Student: The target is a DUF3168 domain-containing protein, with this sequence: MFKSVSDELFGFFSGLSDFNAVMKREVDGNDKTFLFPIVALEGNTLPLTTYYLGERTPDTKDRSQLNLVVIFWFDQSSYDACCAFADVMVNKIDEKYNFLSASIDYNEESFTYSAMVSFNLL

The starting minibinder is: MKSIRELAYERTVKRLRESGNDDLVDKAIRAYDRMNRDDDDDGGDESEPNFIKYLISLLIKAMLAASQ

Structure prediction before any mutation:
């Protein structure tokens, strides 16, 4: 279940032109999609995207127990880009998954802006 | 089976130690201890997602420092 859902999510994001316009770029002559599960970051550049599947507390409506948490990471000079990308991606992901929440934060440790967005998987 | 927070913690600490970022390891350890100690009062921190985000921010700090 988790592996097949994770593979589906990777395919979903990597198939979105709006996602690839920001997160896909050439590294050593090959296109690389900067989309990483959990904390498995690779490379040395921003922007990048991390995602993971969290468990949601079951509610009385018998909804899905899987949440998707996606975080878009941008450098400190790129607040406007982070906001614009988050807006576009929330709208695109919401076409398939149920939107739960979004927030923008400045992360002092890394000098980055992050957009954390969450969805319920059906 | 390991929880997502335990998996994220272990991988983060391993990577930070391997890259010589002991000060960031200390921060990761303190965050994990706070996460586990405050289970019954997690409402204000939105616990697990914010914890994982914090770990990623430490890794990004280490990643960017290495590229300078």
């Amino acid at each position: 279940m988790f592996k097949s859902v994770s593979d589906e999510l990777f395919g979903f994001f990597s198939g979105l032109s709006d996602f690839n316009a920001v997160m896909k770029r050439e590294v050593d002559g090959n296109d690389k999609t900067f989309l990483f599960p959990i904390v498995a970051l690779e490379g040395n550049t921003l922007p990048l995207t991390t995602y993971y599947l969290g468990e949601r507390t079951p509610d009385t409506k018998d909804r899905s127990q899987l949440n998707l948490v996606v975080i878009f990471w941008f450098d400190q000079s790129s607040y406007d880009a982070c906001c614009a990308f988050a807006d576009v991606m929330v709208n695109k992901i919401d076409e398939k998954y149920n939107f739960l929440s979004a927030s923008i934060d400045y992360n002092e440790e890394s000098f980055t802006y992050s957009a954390m967005v969450s969805f319920n998987l059906l | 089976m390991k929880s997502i927070r335990e998996l994220a913690y272990e991988r983060t600490v391993k990577r930070l130690r391997e890259s010589g970022n002991d000060d960031l390891v200390d921060k990761a350890i303190r965050a994990y201890d706070r996460m586990n100690r405050d289970d019954d009062d997690d409402g204000g921190d939105e616990s697990e997602p914010n914890f994982i985000k914090y770990l990623i921010s430490l890794l990004i700090k280490a990643m960017l420092a290495a590229s300078q």

Tutor: Every structure and binding outcome here comes from computation, not measurement.

Student: The first design makes I52S, S57N and M63H. The binder's Ile52 rests on target Tyr52, its Ser57 on target Trp73, and its Met63 on target Gly43 and Asn44. Would I regret ordering it?

Tutor: Probably; predicted binding gets far worse, and no reliable pose emerges. Losing two hydrophobic side chains may be responsible, but the changes can't be separated. The starting design remains our template, the best so far, on which each new design is built.

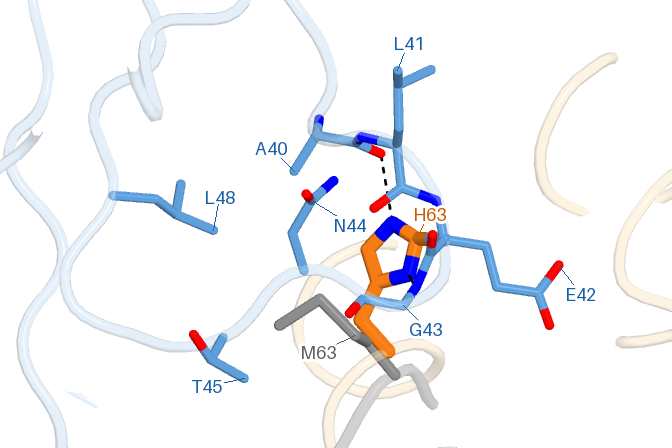
M63H near target Gly43 and Asn44, with the old side chain gray, the new one orange and target residues blue. Throughout, dashed lines are the polar contacts of just the one model drawn; only those that persist from model to model count as bonds in the text.

Student: Binder Ile60 touches target Leu46, Trp73 and Ser110, while binder Lys61 touches that serine and forms a salt bridge with target Glu109. Is I60R with K61R an upgrade?

Tutor: No, a large predicted downgrade, with no trustworthy placement on the target. K61R preserves the charge, so the likelier problem is I60R, which puts a charged group against a mostly hydrophobic patch.

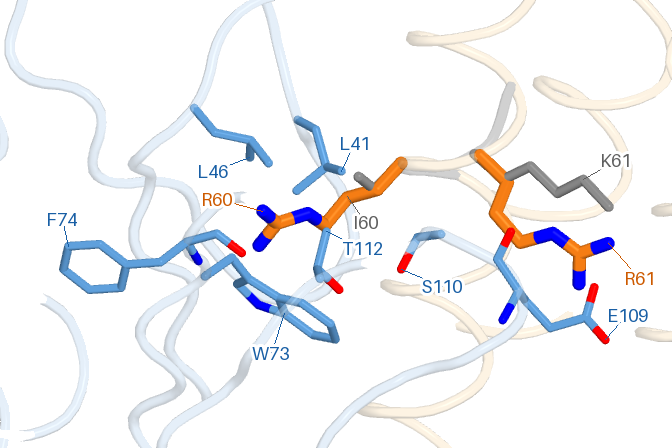
I60R and K61R, laid onto the template's pose, near target Leu46, Trp73 and Glu109.

Student: Next come A8M, K53H and S57M. Binder Ala8 grazes target Ile38 and Val39. Binder Lys53 lies across target Ile71, Trp73 and Met116 and pairs with target Asp105, and binder Ser57 shares that tryptophan. How does this rank against the template?

Tutor: Far below it in predicted binding, and the pose is uncertain. Histidine is shorter than lysine and mostly neutral, so it may lose the salt bridge, while either methionine could crowd the interface.

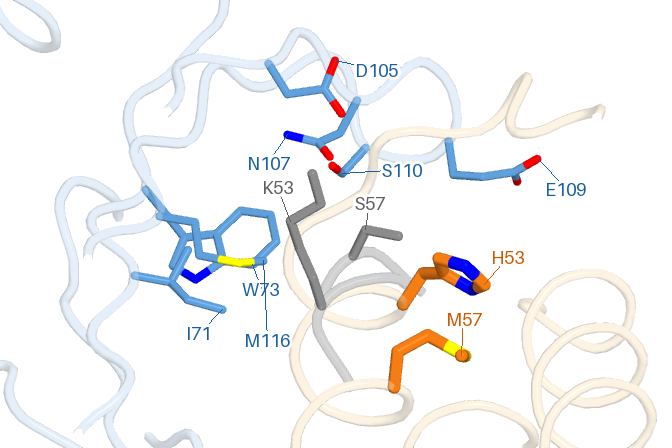
K53H and S57M, laid onto the template's pose, near target Trp73, Asp105 and Met116.

Student: Binder Pro49 contacts target Met116, and binder Leu64 only brushes target Asn44, Leu46 and Ser110. Do P49K and L64K disrupt association?

Tutor: No, they are predicted to promote it. Binder Lys49 reaches target Val69 as well as Met116, and binder Lys64 hydrogen-bonds to the backbone of target Ser110, though binder Lys61 loses touch with that serine. Lysine offers both a long hydrocarbon stem and a polar tip, which may suit these sites. Both changes enter the template.

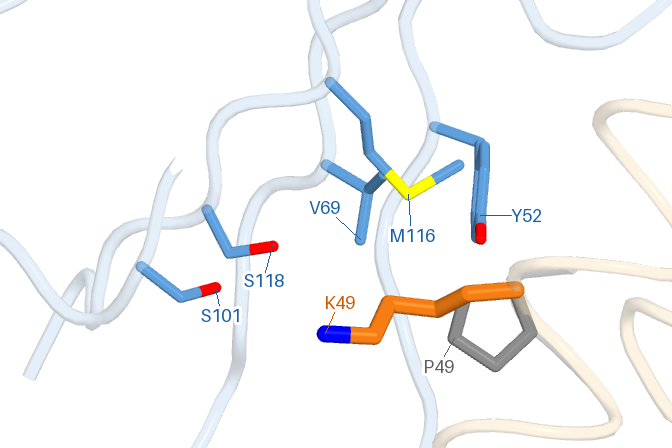
P49K beside target Val69 and Met116.

Student: Binder Arg11 leans on target Val39, binder Glu48 skims target Tyr52, and binder Ser67 meets target Asn44. Is binding worse or better with R11I, E48K and S67H?

Tutor: Worse, by prediction. Binder Ile11 still touches target Val39, but the new lysine and histidine find no lasting partner. Binder Arg15 gains target Ala40, while binder Lys49 loses target Val69. Letting go of target Asn44 may be part of the cost.

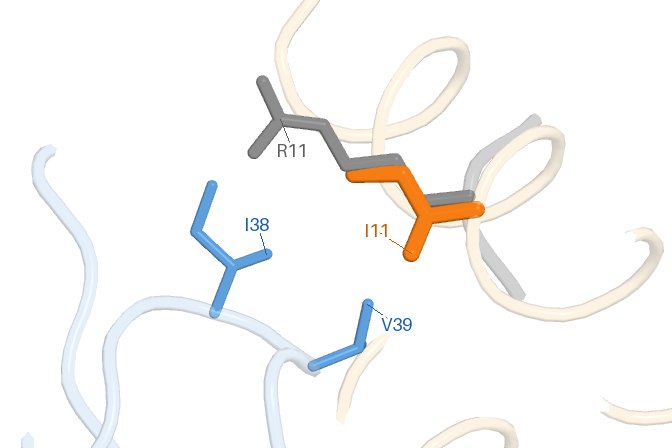
R11I beside target Ile38 and Val39.

Student: Binder Lys53 has its salt bridge to target Asp105, and binder Ile56 sits against target Leu41, Thr50 and Trp73. Tighter or looser after K53Q and I56N?

Tutor: Looser, as modelled. Binder Gln53 holds target Asp105 by a hydrogen bond instead and loses target Ile71. Binder Asn56 hydrogen-bonds to the backbone of target Ile38 and Ala40. The lost charge pair may outweigh those new bonds, though contacts shift elsewhere too.

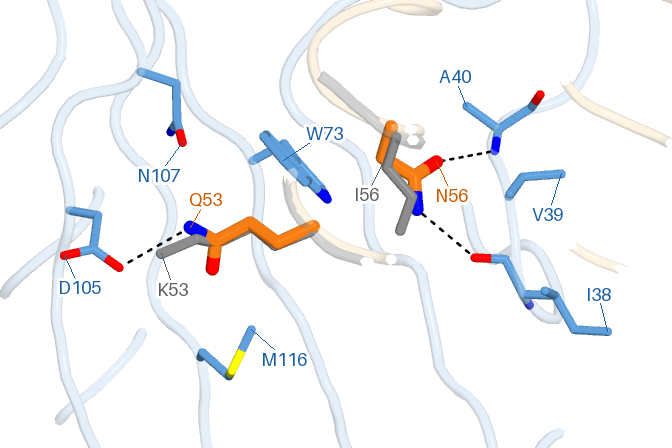
K53Q and I56N among target Ile38, Ala40, Trp73 and Asp105.

Student: I4G, I52E and I56V replace binder isoleucines that touch, respectively, the target's Ile38 and Tyr52, its Tyr52 again, and its Leu41, Thr50 and Trp73. Is this an order I'd regret?

Tutor: Probably; computed binding is much worse, with no dependable pose. Every change removes hydrophobic surface, and glycine may also loosen the first helix.

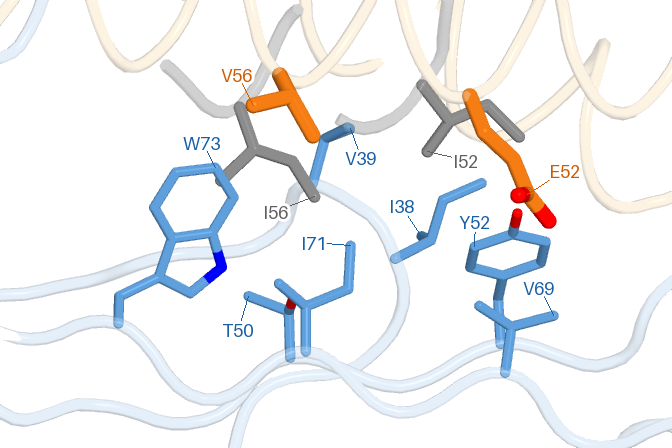
I56V and I52E, laid onto the template's pose, near target Thr50, Tyr52 and Trp73.

Student: Binder Asp42 is in a loop with no stable target contact, and binder Ser67 touches target Asn44. Are D42N and S67Q an upgrade?

Tutor: No, more of a predicted sidegrade. Binder Asn42 stays unengaged and Gln67 keeps the serine's partner, which may explain why. Binder Lys64 gains a salt bridge to target Asp75 without evident benefit. The template stays.

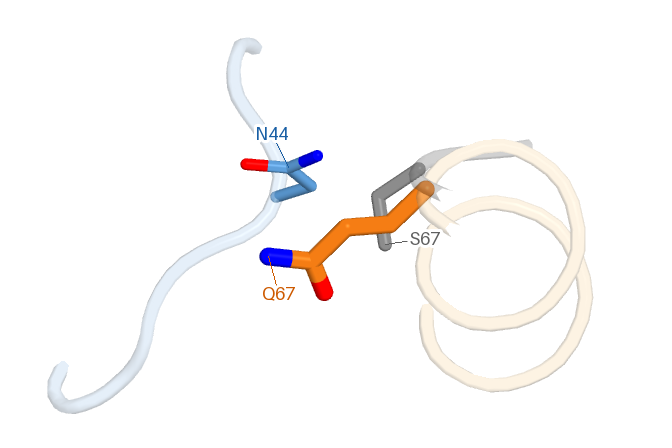
S67Q beside target Asn44.

Student: Now R15H joins I56N and S67Q. Binder Arg15 hydrogen-bonds to the backbone of target Val39 and Leu41; the isoleucine covers target Leu41, Thr50 and Trp73, and the serine meets target Asn44. Where does this rank?

Tutor: Above the template in predicted binding, so all three changes are kept. Binder His15 rests against target Leu41. Binder Asn56 hydrogen-bonds to the backbone of target Ile38 and Ala40, and binder Gln67 to that of target Asn44. Binder Met63 also gains target Thr45 and Leu46, and binder Lys64 pairs with target Asp75.

Amides plausibly suit this target loop because loops often leave backbone groups free to bond. No single change gets the credit, but K53Q now looks the likelier liability in the earlier pairing with I56N.

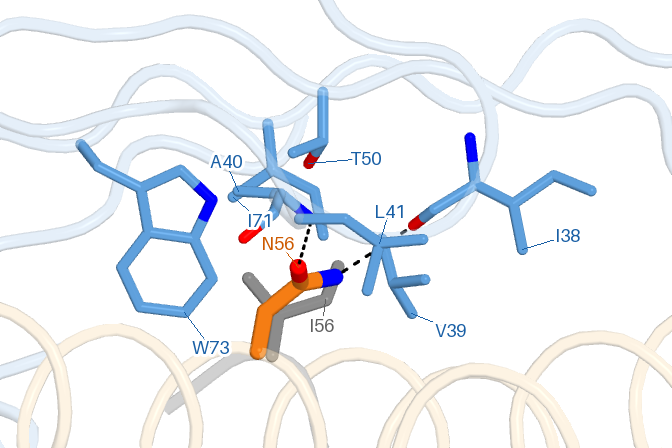
I56N among target Ile38, Val39, Ala40 and Trp73.

Student: Binder Ser57 now touches target Trp73 and hydrogen-bonds to target Ser110, backbone included. Binder Leu59 covers target Val39 and Leu41. Do S57H and L59Y disrupt association?

Tutor: Yes, severely, in the prediction. Binder His57 hydrogen-bonds to target Ser110 and Thr112, and binder Tyr59 to the backbone of target Leu41 and Gly43. But binder Lys61 and Lys64 lose their salt bridges to target Glu109 and Asp75. The bulkier rings may shift the helix, gaining local bonds at their neighbours' expense.

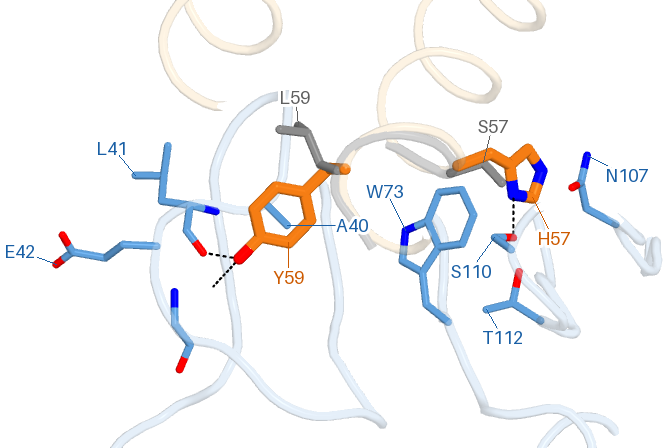
S57H and L59Y among target Leu41, Gly43, Trp73 and Ser110.

Student: K53V, S57V and K61H replace the binder's partners for target Asp105, Ser110 and Glu109, respectively. Is binding worse or better?

Tutor: It is expected to be worse. Binder Val53 hardly reaches target Ile71, Trp73 and Met116, binder Val57 makes contact without the serine's hydrogen bonds, and binder His61 holds target Glu109 by a hydrogen bond. Giving up the salt bridges probably contributes.

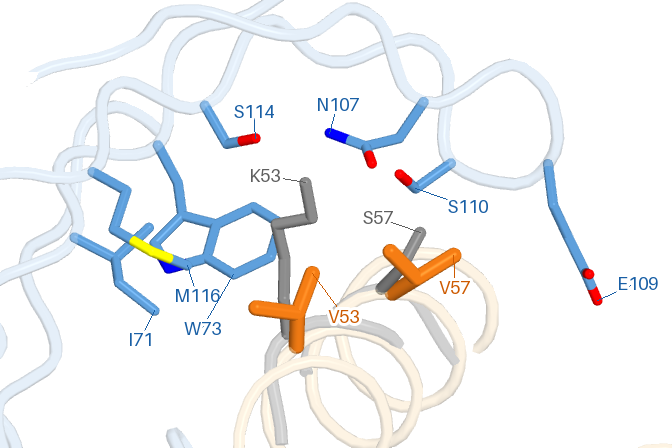
S57V and K53V near target Ile71, Trp73, Ser110 and Met116.

Student: Binder Ile4 contacts target Ile38 and Tyr52, binder Thr12 grazes target Val39, and binder Asp45 has no regular partner. Tighter or looser after I4W, T12W and D45E?

Tutor: Much looser, as computed. Binder Trp4 adds target Leu53, binder Trp12 finds nothing lasting, and binder Glu45 just brushes target Arg56. Meanwhile binder Asn56 and Ser57 lose their bonds to the backbone of target Ala40 and Ser110. Bulk on the first helix may unseat the third.

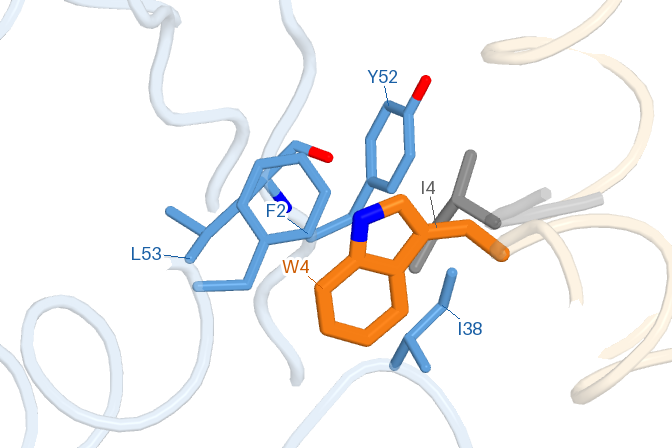
I4W beside target Ile38, Tyr52 and Leu53.

Student: The binder's Ile52, Lys53 and Tyr54 engage target Tyr52, Asp105 and Glu109, respectively. Would I regret ordering I52S, K53E and Y54T?

Tutor: Probably; predicted binding falls sharply. Binder Ser52 still touches the target tyrosine, but binder Thr54 disengages, and binder Glu53 sets a negative charge near target Asp105. Repulsion replacing attraction is a likely cause, alongside reduced hydrophobic contact.

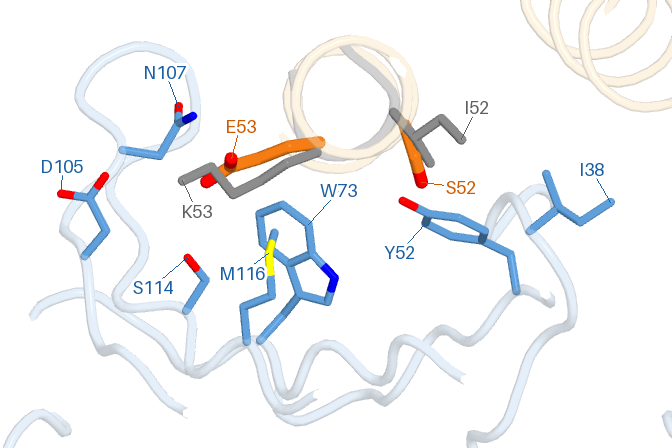
K53E and I52S near target Tyr52, Trp73 and Asp105.

Student: Binder Ala8 skims target Ile38 and Val39, binder Lys27 forms a salt bridge with target Glu109, and binder Gln67 bonds to target Asn44's backbone. Are A8M, K27G and Q67H an upgrade?

Tutor: No, a steep predicted downgrade. Binder Met8 makes fuller contact and His67 keeps the backbone bond, but Gly27 loses the salt bridge and may weaken the second helix. Binder Asn56 and Ser57 again lose bonds to the target backbone, suggesting a shifted fit.

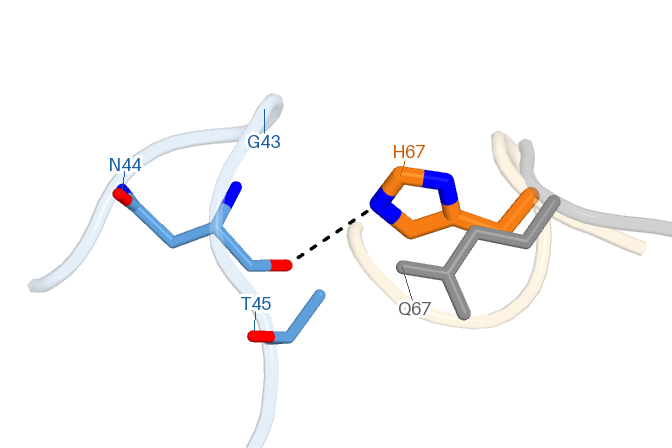
Q67H beside target Gly43, Asn44 and Thr45.

Student: The binder's Arg11, Ile52 and Leu58 lie against target Leu41, Tyr52 and Glu109, respectively. How does a design with R11A, I52R and L58K rank?

Tutor: Far below the template in predicted binding, with no pose certain enough to read contacts from. Serine, glutamate and arginine at binder position 52 all accompany large losses, suggesting that target Tyr52 prefers a hydrophobic neighbour, though none is tried alone.

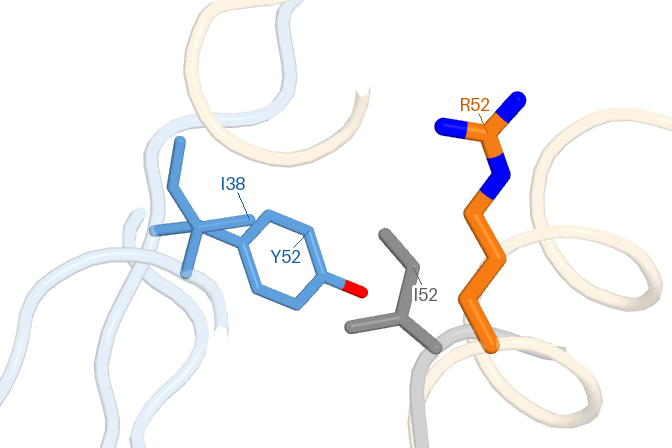
I52R, laid onto the template's pose, near target Ile38 and Tyr52.

Student: Binder Asp38, in the second helix, and Gly43, in a loop, make no sustained target contact. Do D38E and G43P disrupt association?

Tutor: No, modelled association is about the same. Neither new residue engages the target, which is probably why they are tolerated. Neither is carried forward.

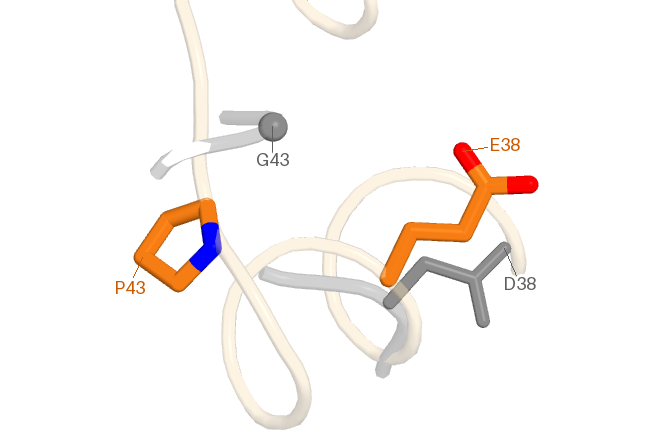
G43P and D38E, with no target residue near enough to draw.

Student: Binder Ile4 touches target Ile38 and Tyr52. Binder Lys64 pairs with target Asp75 and bonds to the backbone of target Ser110 and Phe111, as binder Gln67 does to that of target Asn44. Worse or better with I4M, K64N and Q67A?

Tutor: Worse, in the prediction. Binder Met4 keeps the same partners, but binder Asn64 retains only the bond to target Ser110, and binder Ala67 loses contact. The missing polar links at the helix's end are the likely reason.

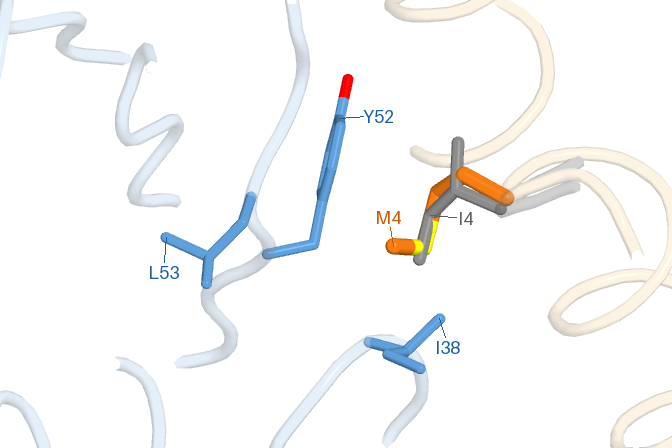
I4M beside target Ile38, Tyr52 and Leu53.

Student: Binder Met1 and Asp42 have no consistent target contact, while binder Lys61 pairs with target Glu109. Tighter or looser after M1S, D42N and K61R?

Tutor: Tighter, by prediction, and this becomes the template. Binder Ser1 and Asn42 stay unengaged, and Arg61 keeps the salt bridge, so the contacts don't explain the gain. Arginine's broad charged group might hold glutamate better, but that change isn't isolated. The result does strengthen the suspicion that I60R caused the earlier loss alongside K61R.

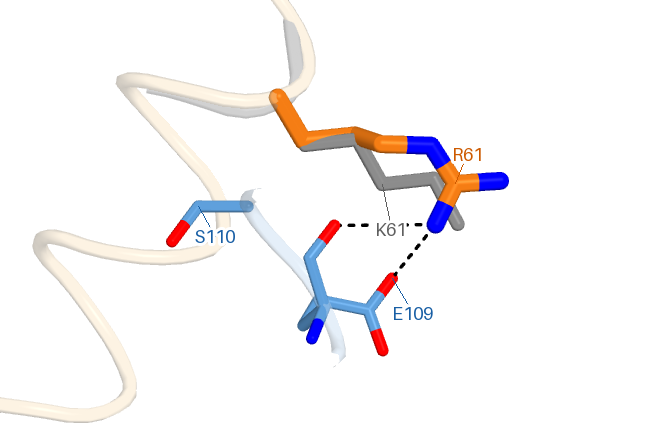
K61R beside target Glu109 and Ser110.

Student: Which design is best overall?

Tutor: That one, carrying M1S, R15H, D42N, P49K, I56N, K61R, L64K and S67Q. Its predicted binding is far better than the starting design's, and its interface is modelled with confidence. Its sequence is: SKSIRELAYERTVKHLRESGNDDLVDKAIRAYDRMNRDDDDNGGDESEKNFIKYLNSLLIRAMKAAQQ

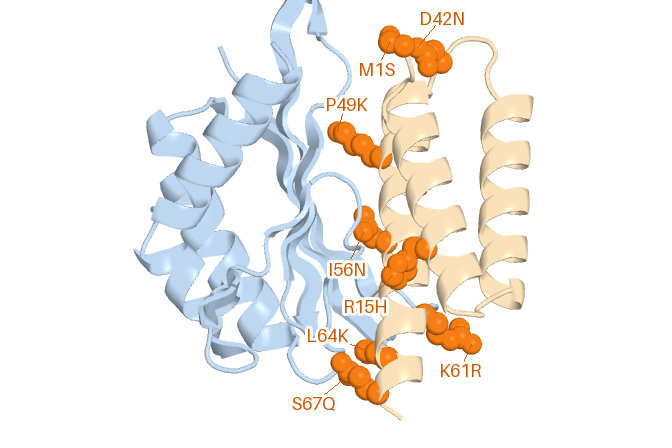
The whole final complex, with the target pale blue, the binder pale orange and side chains that differ from the start as orange spheres.

Student: So what does this target want from a binder?

Tutor: The predictions favor an interface carried mainly by the binder's third helix, although grouped changes make each position's role an inference. Hydrophobic side chains fit at binder positions 4 and 52 against target Tyr52, at 59 against target Val39 and Leu41, at 60 against target Leu46 and Trp73, and at 63 along target Gly43 to Leu46.

Long, positive side chains are favored opposite the target's acids: binder Lys53 for target Asp105, binder Lys27 and Arg61 for target Glu109, and binder Lys64 for target Asp75. Amides at binder positions 56 and 67 bond to the target's loop backbone, and a small serine at 57 bonds to target Ser110.

The predictions argue against polar or charged replacements at binder positions 52 and 60, losing the positive charge at 53, enlarging 57, and putting glycine or tryptophan into the helical sites tried. They also warn against judging a change by its new contacts alone, since a larger side chain can gain some while the rest of the interface loses its fit.